User: The target is a late competence development ComFB family protein from a Clostridia bacterium: MKVENSMEAVVREFLDELLEKYPNVCKCEKCKLDITAFALNRLPPKYTTTNLGQVYTKSSILDSQYRADIISAVALGIKSVKNNPRHSIPKE

The starting nanobody is: QVQLQESGGGLVQAGGSLRLSCAASGSISSSDFRTWYRQAPGKQREWVATMLDYGITYYASSVEGRFTLSRDNAKNTVYLQMNSLKPEDTAVYYCNLLDDFTRYWGQGTQVTVSS

A model of the two together, with the target as the first chain:
């Protein structure tokens, strides 16, 4: 049995959706991880230990006021990565 | 230093429409995010809709298809067009502005939908 943060799954799914709507944002895995970490550090964790608990927790998050917080946190993360991109700095 | 003013609330019969305004003044960056919340008496504040930069919009499932966000940049104002109103939409509607990490709130505007 493993403790999982249901907020991480929600953020990752939403990030993929939101990135399709933003112009000129890097979609590589490193940039996605940076945005995900940025957003998760600004959101409350929702730990669960069962698949059923994870499903109920994701539905609760998506139907709650947390959805606005998730949208804002991910969008701020995208803005942060755009302003300080790993890939706009030459990789040596 | 940022001020928000909501307006456009009122009393309307079910099936009717209202347009709420969220006008912002003061020093704001070009990429502010606007969010509408609502709160009925005795209930938790509920997210309604969010406008990000680039005109990107998201809506709560309870209002999707009935409510539409739009923005007039010249007036620094975001509008919430509310159609096909239901008694369940009765609440005080609040506008929130997120500029970087600073959140600003308006005083709210009452919307009452009679059956």
């Amino acid at each position: 049995m493993k403790v999982e943060n249901s907020m991480e799954a929600v953020v990752r799914e939403f990030l993929d959706e939101l990135l399709e709507k933003y112009p000129n944002v890097c979609k590589c895995e490193k940039c996605k991880l940076d945005i995900t970490a940025f957003a998760l550090n600004r959101l409350p964790p929702k730990y669960t230990t069962t698949n059923l608990g994870q499903v109920y927790t994701k539905s609760s998050i998506l139907d709650s006021q947390y959805r606005a917080d998730i949208i804002s946190a991910v969008a701020l993360g995208i803005k942060s990565v755009k302003n300080n991109p790993r890939h706009s700095i030459p990789k040596e | 230093q940022v001020q928000l003013q909501e307006s456009g609330g009122g009393l309307v019969q079910a099936g009717g429409s209202l347009r709420l305004s969220c006008a912002a003044s003061g020093s704001i960056s070009s990429s502010d995010f606007r969010t509408w919340y609502r709160q009925a008496p005795g209930k938790q504040r509920e997210w309604v809709a969010t406008m990000l930069d680039y005109g990107i919009t998201y809506y709560a499932s309870s209002v999707e298809g009935r409510f539409t966000l739009s923005r007039d940049n010249a007036k620094n104002t975001v509008y919430l067009q509310m159609n096909s109103l239901k008694p369940e939409d009765t609440a005080v509607y609040y506008c929130n502005l997120l500029d970087d990490f600073t959140r600003y709130w308006g005083q709210g505007t009452q919307v009452t939908v009679s059956s």

Where does it sit?

Expert: On a mostly helical face, where target residues F14, L18, Y22, I71, A75 and L76 form a hydrophobic patch bordered by K21, R42, K79 and K82. The nanobody covers it mainly with CDR2, helped by CDR1, CDR3 and the framework. All structures and binding effects here are computed, not measured. Numbering runs sequentially along each chain, without an antibody scheme.

User: Does mutating the nanobody with T50R, L98F, D100R and F101L bring about stronger binding?

Expert: No, predicted binding weakens greatly. No reliable pose emerges, so contacts cannot explain it. T50 in CDR2 originally grazes target A68 and I71, where a long, charged arginine may fit poorly, but the CDR3 mutations could also be responsible.

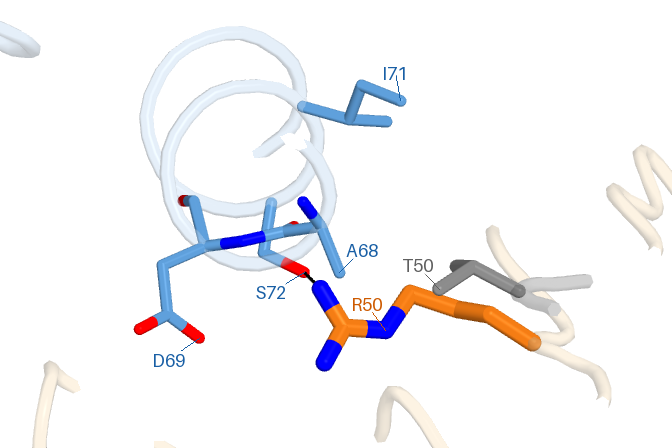
T50R near target A68, I71 and S72, with the old side chain gray, the new one orange and target residues blue. Each close-up shows one of several predicted models, with close polar atoms joined by dashes; the text goes by what most predictions agree on, which may be fewer bonds.

User: Any binding benefit from F33L, L52A, I56V and Y59H?

Expert: None, they are a large predicted liability. In CDR2, alanine loses L52's packing on target L18, I71 and A75, and V56 keeps only target K21. Shorter side chains probably leave the patch underfilled, despite H59's new backbone hydrogen bond to target R67.

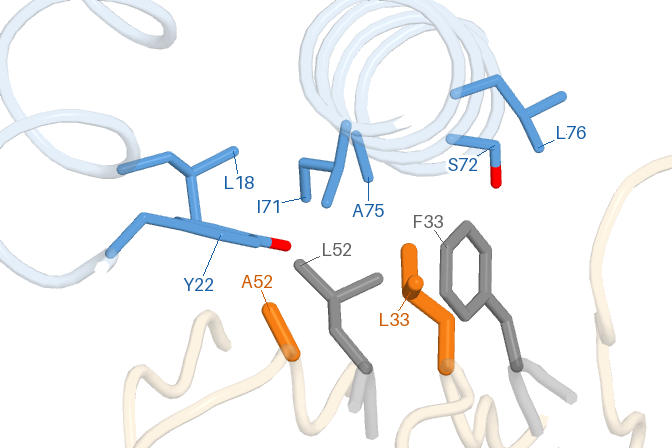
F33L and L52A beside target L18, I71, S72 and A75.

User: F33P with D100P: good idea or bad idea for binding?

Expert: Neither, really. Predicted binding holds about steady. CDR1 gives up F33's packing on target A75 and L76, while backbone hydrogen bonds form elsewhere to target Q65, R67 and S72, perhaps compensating. The start remains the running best.

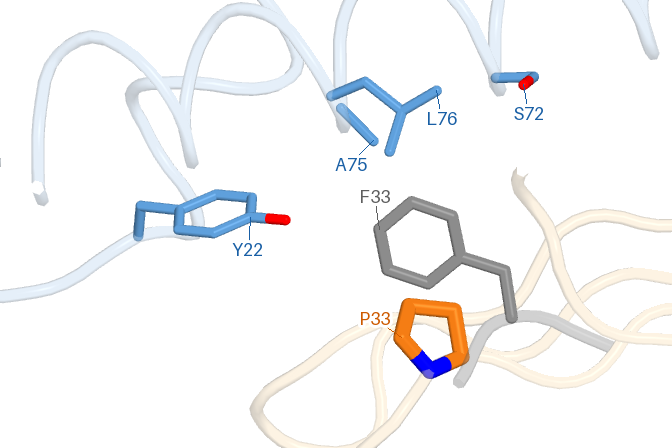
F33P near target S72, A75 and L76.

User: Assume F33I, Y54T, Y58T and L98N are introduced. Is binding predicted to drop?

Expert: Yes, it is predicted to drop sharply. In CDR2, Y54 lies against target Y22 and P23, and Y58 against target F14, L18, K21 and I71. The threonines hardly reach the surface, which plausibly contributes.

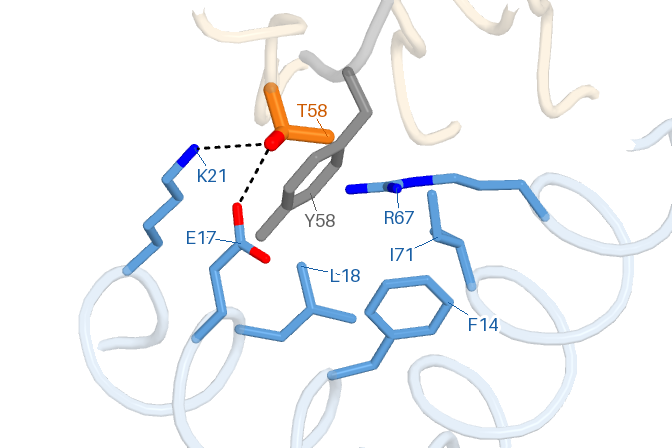
Y58T facing target F14, L18, K21 and I71.

User: Do S31T, T50Y, Y54I and Y59N give stronger binding than the running best?

Expert: No, modelled binding weakens. Y50 adds packing and a hydrogen bond at target S72, but I54 lacks the hydroxyl for bonding to target K82, and nanobody L52 leaves target L18. The losses apparently outweigh the gains.

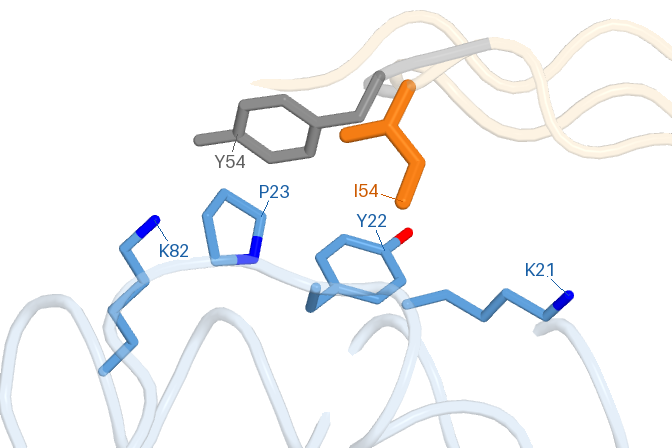
Y54I beside target K21, Y22, P23 and K82.

User: Any benefit from S31G, F33T, Y58G and D100W?

Expert: None, the predicted penalty is large. The aromatic rings of nanobody F33 and Y58, which cover hydrophobic target surface, are both removed. With no dependable pose, the cause stays uncertain.

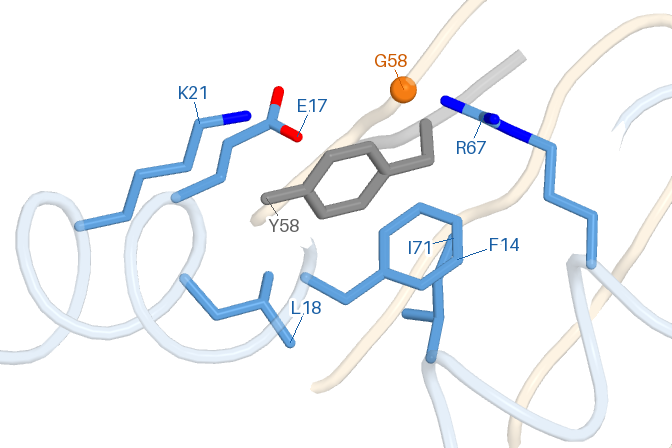
Y58G near target F14, L18, K21 and I71.

User: L52W, Y58W, Y59F and F101Q: good idea or bad?

Expert: Bad idea; computed binding drops steeply. W52 meets target Y22, A75 and K79 but abandons L18 and I71, suggesting that it is too bulky for leucine's place. In CDR3, Q101 loses the contact with target R42.

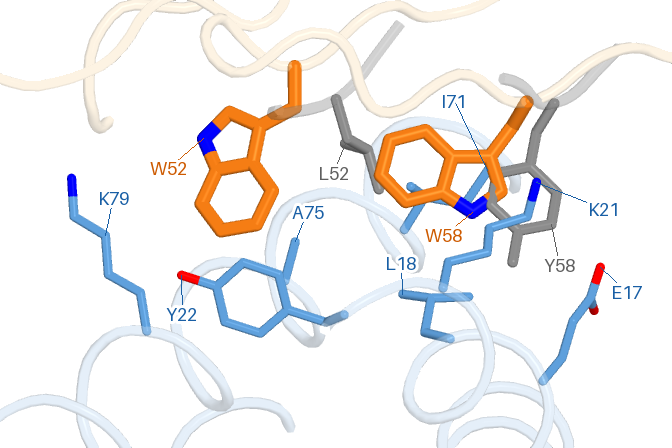
Y58W and L52W among target L18, Y22, I71 and K79.

User: Suppose D53Y and Y54L go in. Is binding expected to fall?

Expert: Yes, it is expected to fall a long way. In the running best, D53 hydrogen-bonds to target Y22, and Y54 to target K82. Losing these polar CDR2 anchors may matter, though the variant cannot be placed with confidence.

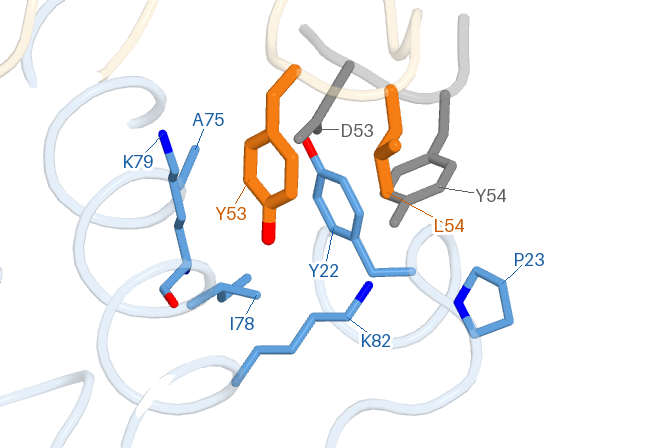
D53Y and Y54L near target Y22, P23, K79 and K82.

User: Do Y58S and R103K strengthen binding?

Expert: No, predicted binding roughly matches the running best, which stays. Serine gives up Y58's broad packing, while K103 in CDR3 forms a salt bridge with target D69. The two may offset each other, so the tyrosine does not look indispensable.

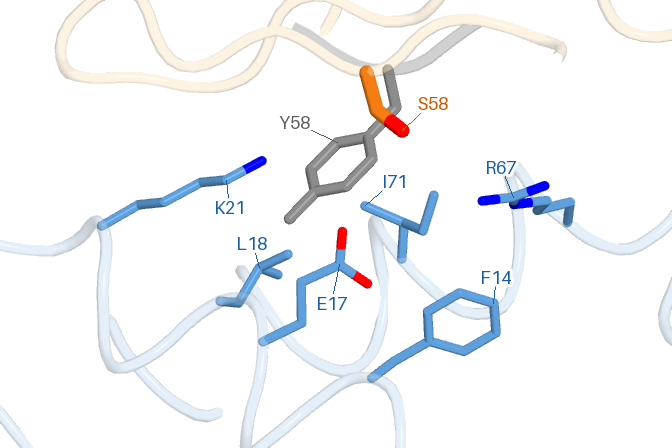
Y58S facing target F14, L18, R67 and I71.

User: Any gain from Y54W, T57D, Y58N and D100A?

Expert: None, they are a major predicted liability. W54 keeps target Y22 but trades P23 and K82 for A75 and K79. N58 holds only target I71, and nanobody D53 and I56 both lose target Y22, suggesting a poorly seated CDR2.

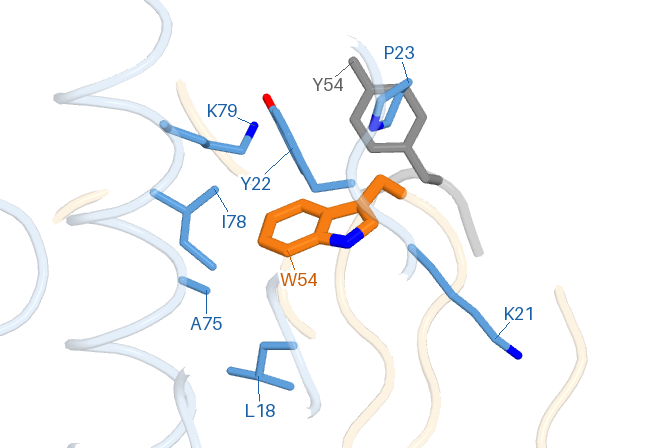
Y54W among target Y22, P23, A75 and K79.

User: T50L, L52A, Y54F and F101I: good or bad for binding?

Expert: Bad; predicted affinity falls heavily. F54 preserves the ring packing but cannot hydrogen-bond to target K82, and I101 loses target R42. L50 reaches target I71, seemingly too little to replace L52's hydrophobic contacts.

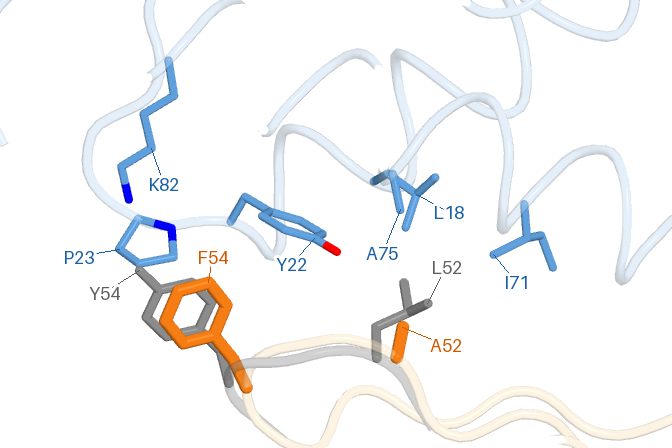
Y54F and L52A near target L18, Y22, I71 and K82.

User: Assume D53E and D99N are introduced. Is binding predicted to drop?

Expert: No, it is predicted to rise, and this variant becomes the running best. E53 in CDR2 still rests on target Y22 and exchanges its hydrogen bond there for a salt bridge with target K82, plausibly through glutamate's longer reach. N99 only brushes target L76, while nanobody S31 gains hydrogen bonds to target K79. Neither mutation appears alone, so credit cannot be divided.

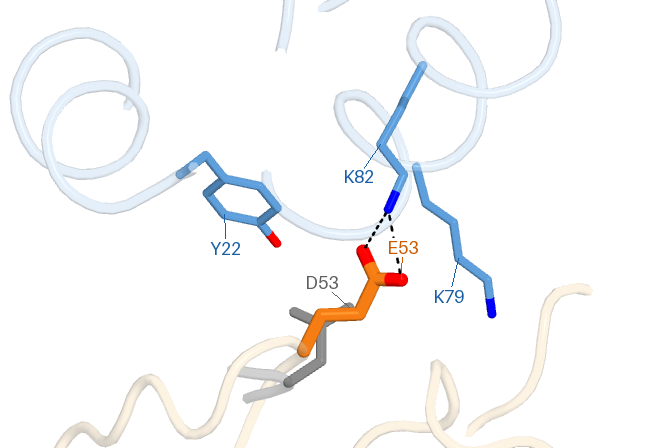
D53E beside target Y22, K79 and K82.

User: With E53 and N99 carried forward, do L52M and D100G bring stronger binding?

Expert: No, computed binding weakens greatly. M52 keeps target L18 and I71 but swaps A75 for Y22. Glycine removes the salt bridge that D100 makes with target K79 in the running best, and E53's bridge to target K82 also goes. Lost charge pairing may be much of the cost.

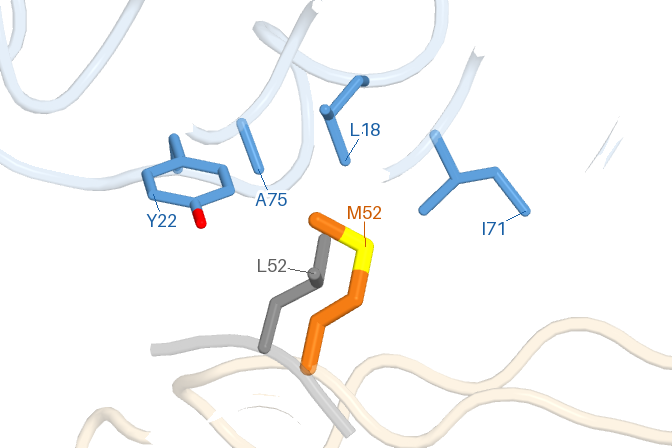
L52M among target L18, Y22, I71 and A75.

User: Any binding benefit from T50S and L52F?

Expert: None, they are a predicted liability. S50 makes no lasting contact, and F52 picks up target S72 while leaving L18. Nanobody I56 loses target L18 too, so the ring may disturb the packing around it.

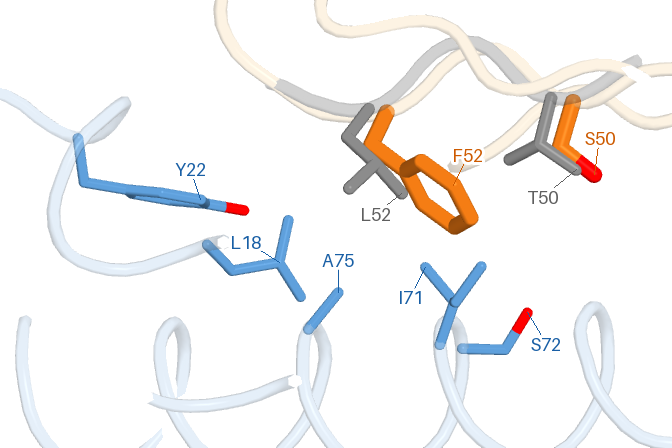
L52F and T50S near target L18, I71, S72 and A75.

User: S31D, Y58R, Y59F and D100N: good idea or bad?

Expert: Bad idea; modelled binding drops. D31 gains a salt bridge with target K79, but N100 reduces its own to a hydrogen bond. R58 pairs with target E17, yet leaves target F14 and L18 and sits near target R67, which probably repels it.

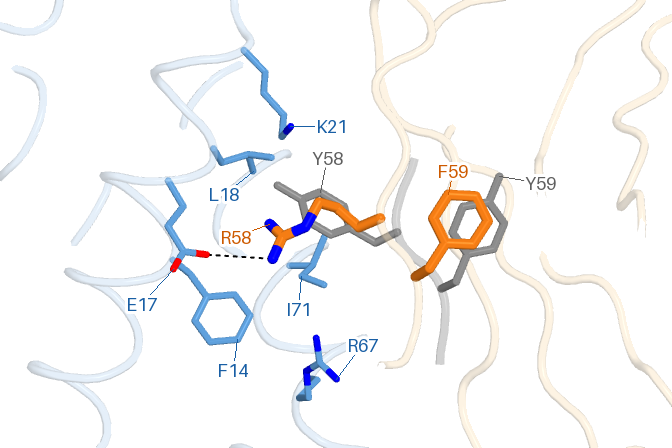
Y58R and Y59F near target F14, E17, L18 and R67.

User: Suppose S31T, L52G, Y58A and N99D are made. Is binding expected to fall?

Expert: Yes, a large fall is expected. G52 and A58 surrender nearly all their contact with the hydrophobic patch, a likely reason the pose shifts. Nanobody E53 moves its salt bridge from target K82 to K79.

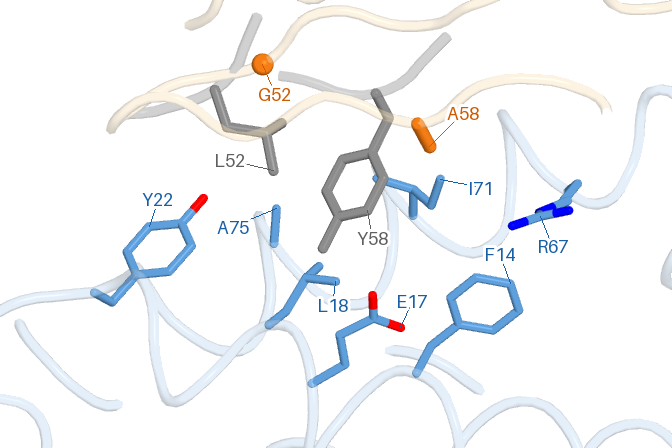
Y58A and L52G facing target F14, L18, I71 and A75.

User: Do I56V and D100R improve on the running best?

Expert: No, predicted binding weakens. The shorter V56 no longer reaches target L18. R100 reverses a charge that pairs with target K79, and E53's bridge to target K82 disappears too. Either mutation could account for the loss.

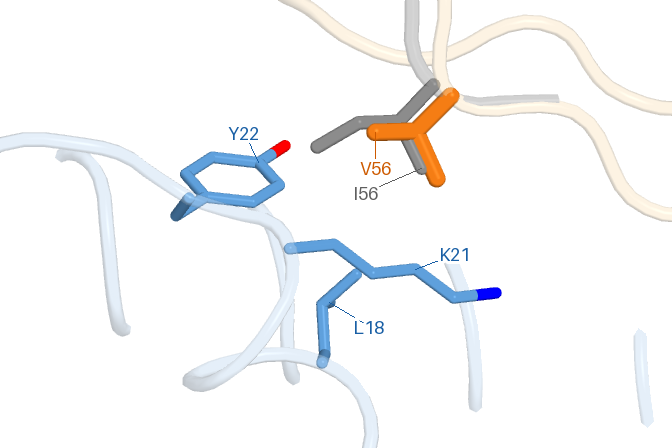
I56V beside target L18, K21 and Y22.

User: Any benefit from D32E, F33G, T50K and I56F?

Expert: None, the computed loss is large, and there is no trustworthy pose to explain it. K50 may put a charge against hydrophobic target I71, and F56 may crowd isoleucine's place on target L18, K21 and Y22.

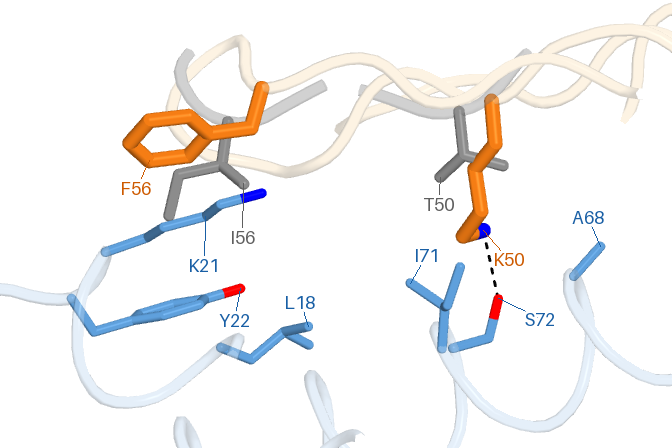
I56F and T50K near target L18, K21, Y22 and I71.

User: S29D, S31A, F33P and L98E: good idea or bad?

Expert: Good idea; predicted affinity rises, making this the running best. In CDR1, D29 forms a salt bridge with target K79 where serine has no stable contact. A31 packs against that lysine instead of hydrogen-bonding, and P33 rests on target S72 and L76 instead of A75 and L76.

In CDR3, E98 keeps leucine's contact with target L76 and adds a salt bridge with target R42, which also gains backbone hydrogen bonds from nanobody N99 and D100. Matching the basic rim is a plausible explanation, though no single mutation is isolated.

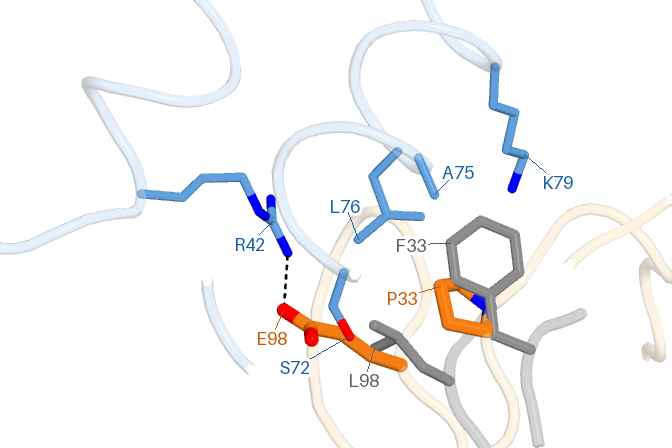
F33P and L98E near target R42, S72, L76 and K79.

User: Which design comes out best overall?

Expert: That last variant, carrying S29D, S31A, F33P, D53E, L98E and D99N, is predicted to bind far better than the start: QVQLQESGGGLVQAGGSLRLSCAASGSIDSADPRTWYRQAPGKQREWVATMLEYGITYYASSVEGRFTLSRDNAKNTVYLQMNSLKPEDTAVYYCNLENDFTRYWGQGTQVTVSS

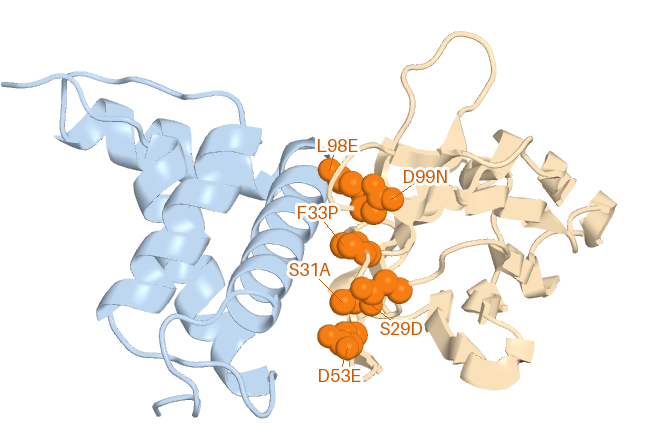
The final complex, with the target pale blue, the nanobody pale orange and side chains that differ from the start as orange spheres.

User: What does this target want from a binder?

Expert: The predictions favor a closely fitted hydrophobic center with acidic residues around it. Nanobody W47, L52, I56 and Y58 cover the patch around target L18 and I71, while Y54 offers a ring to target Y22 and P23 and a hydrogen bond to K82. At the rim, nanobody D29, D32 and D100 pair with target K79, E53 with target K82, and E98 with target R42. Nanobody R103 supplies a positive charge for target D69.

They disfavor shrinking or enlarging nanobody L52, replacing T50, Y54 or I56, and removing D100's charge once it is paired. Every such variant fares worse, although always alongside other mutations. Positions 33 and 58 allow some latitude, accepting proline and serine respectively in particular combinations. Added salt bridges look most useful when the central packing stays intact.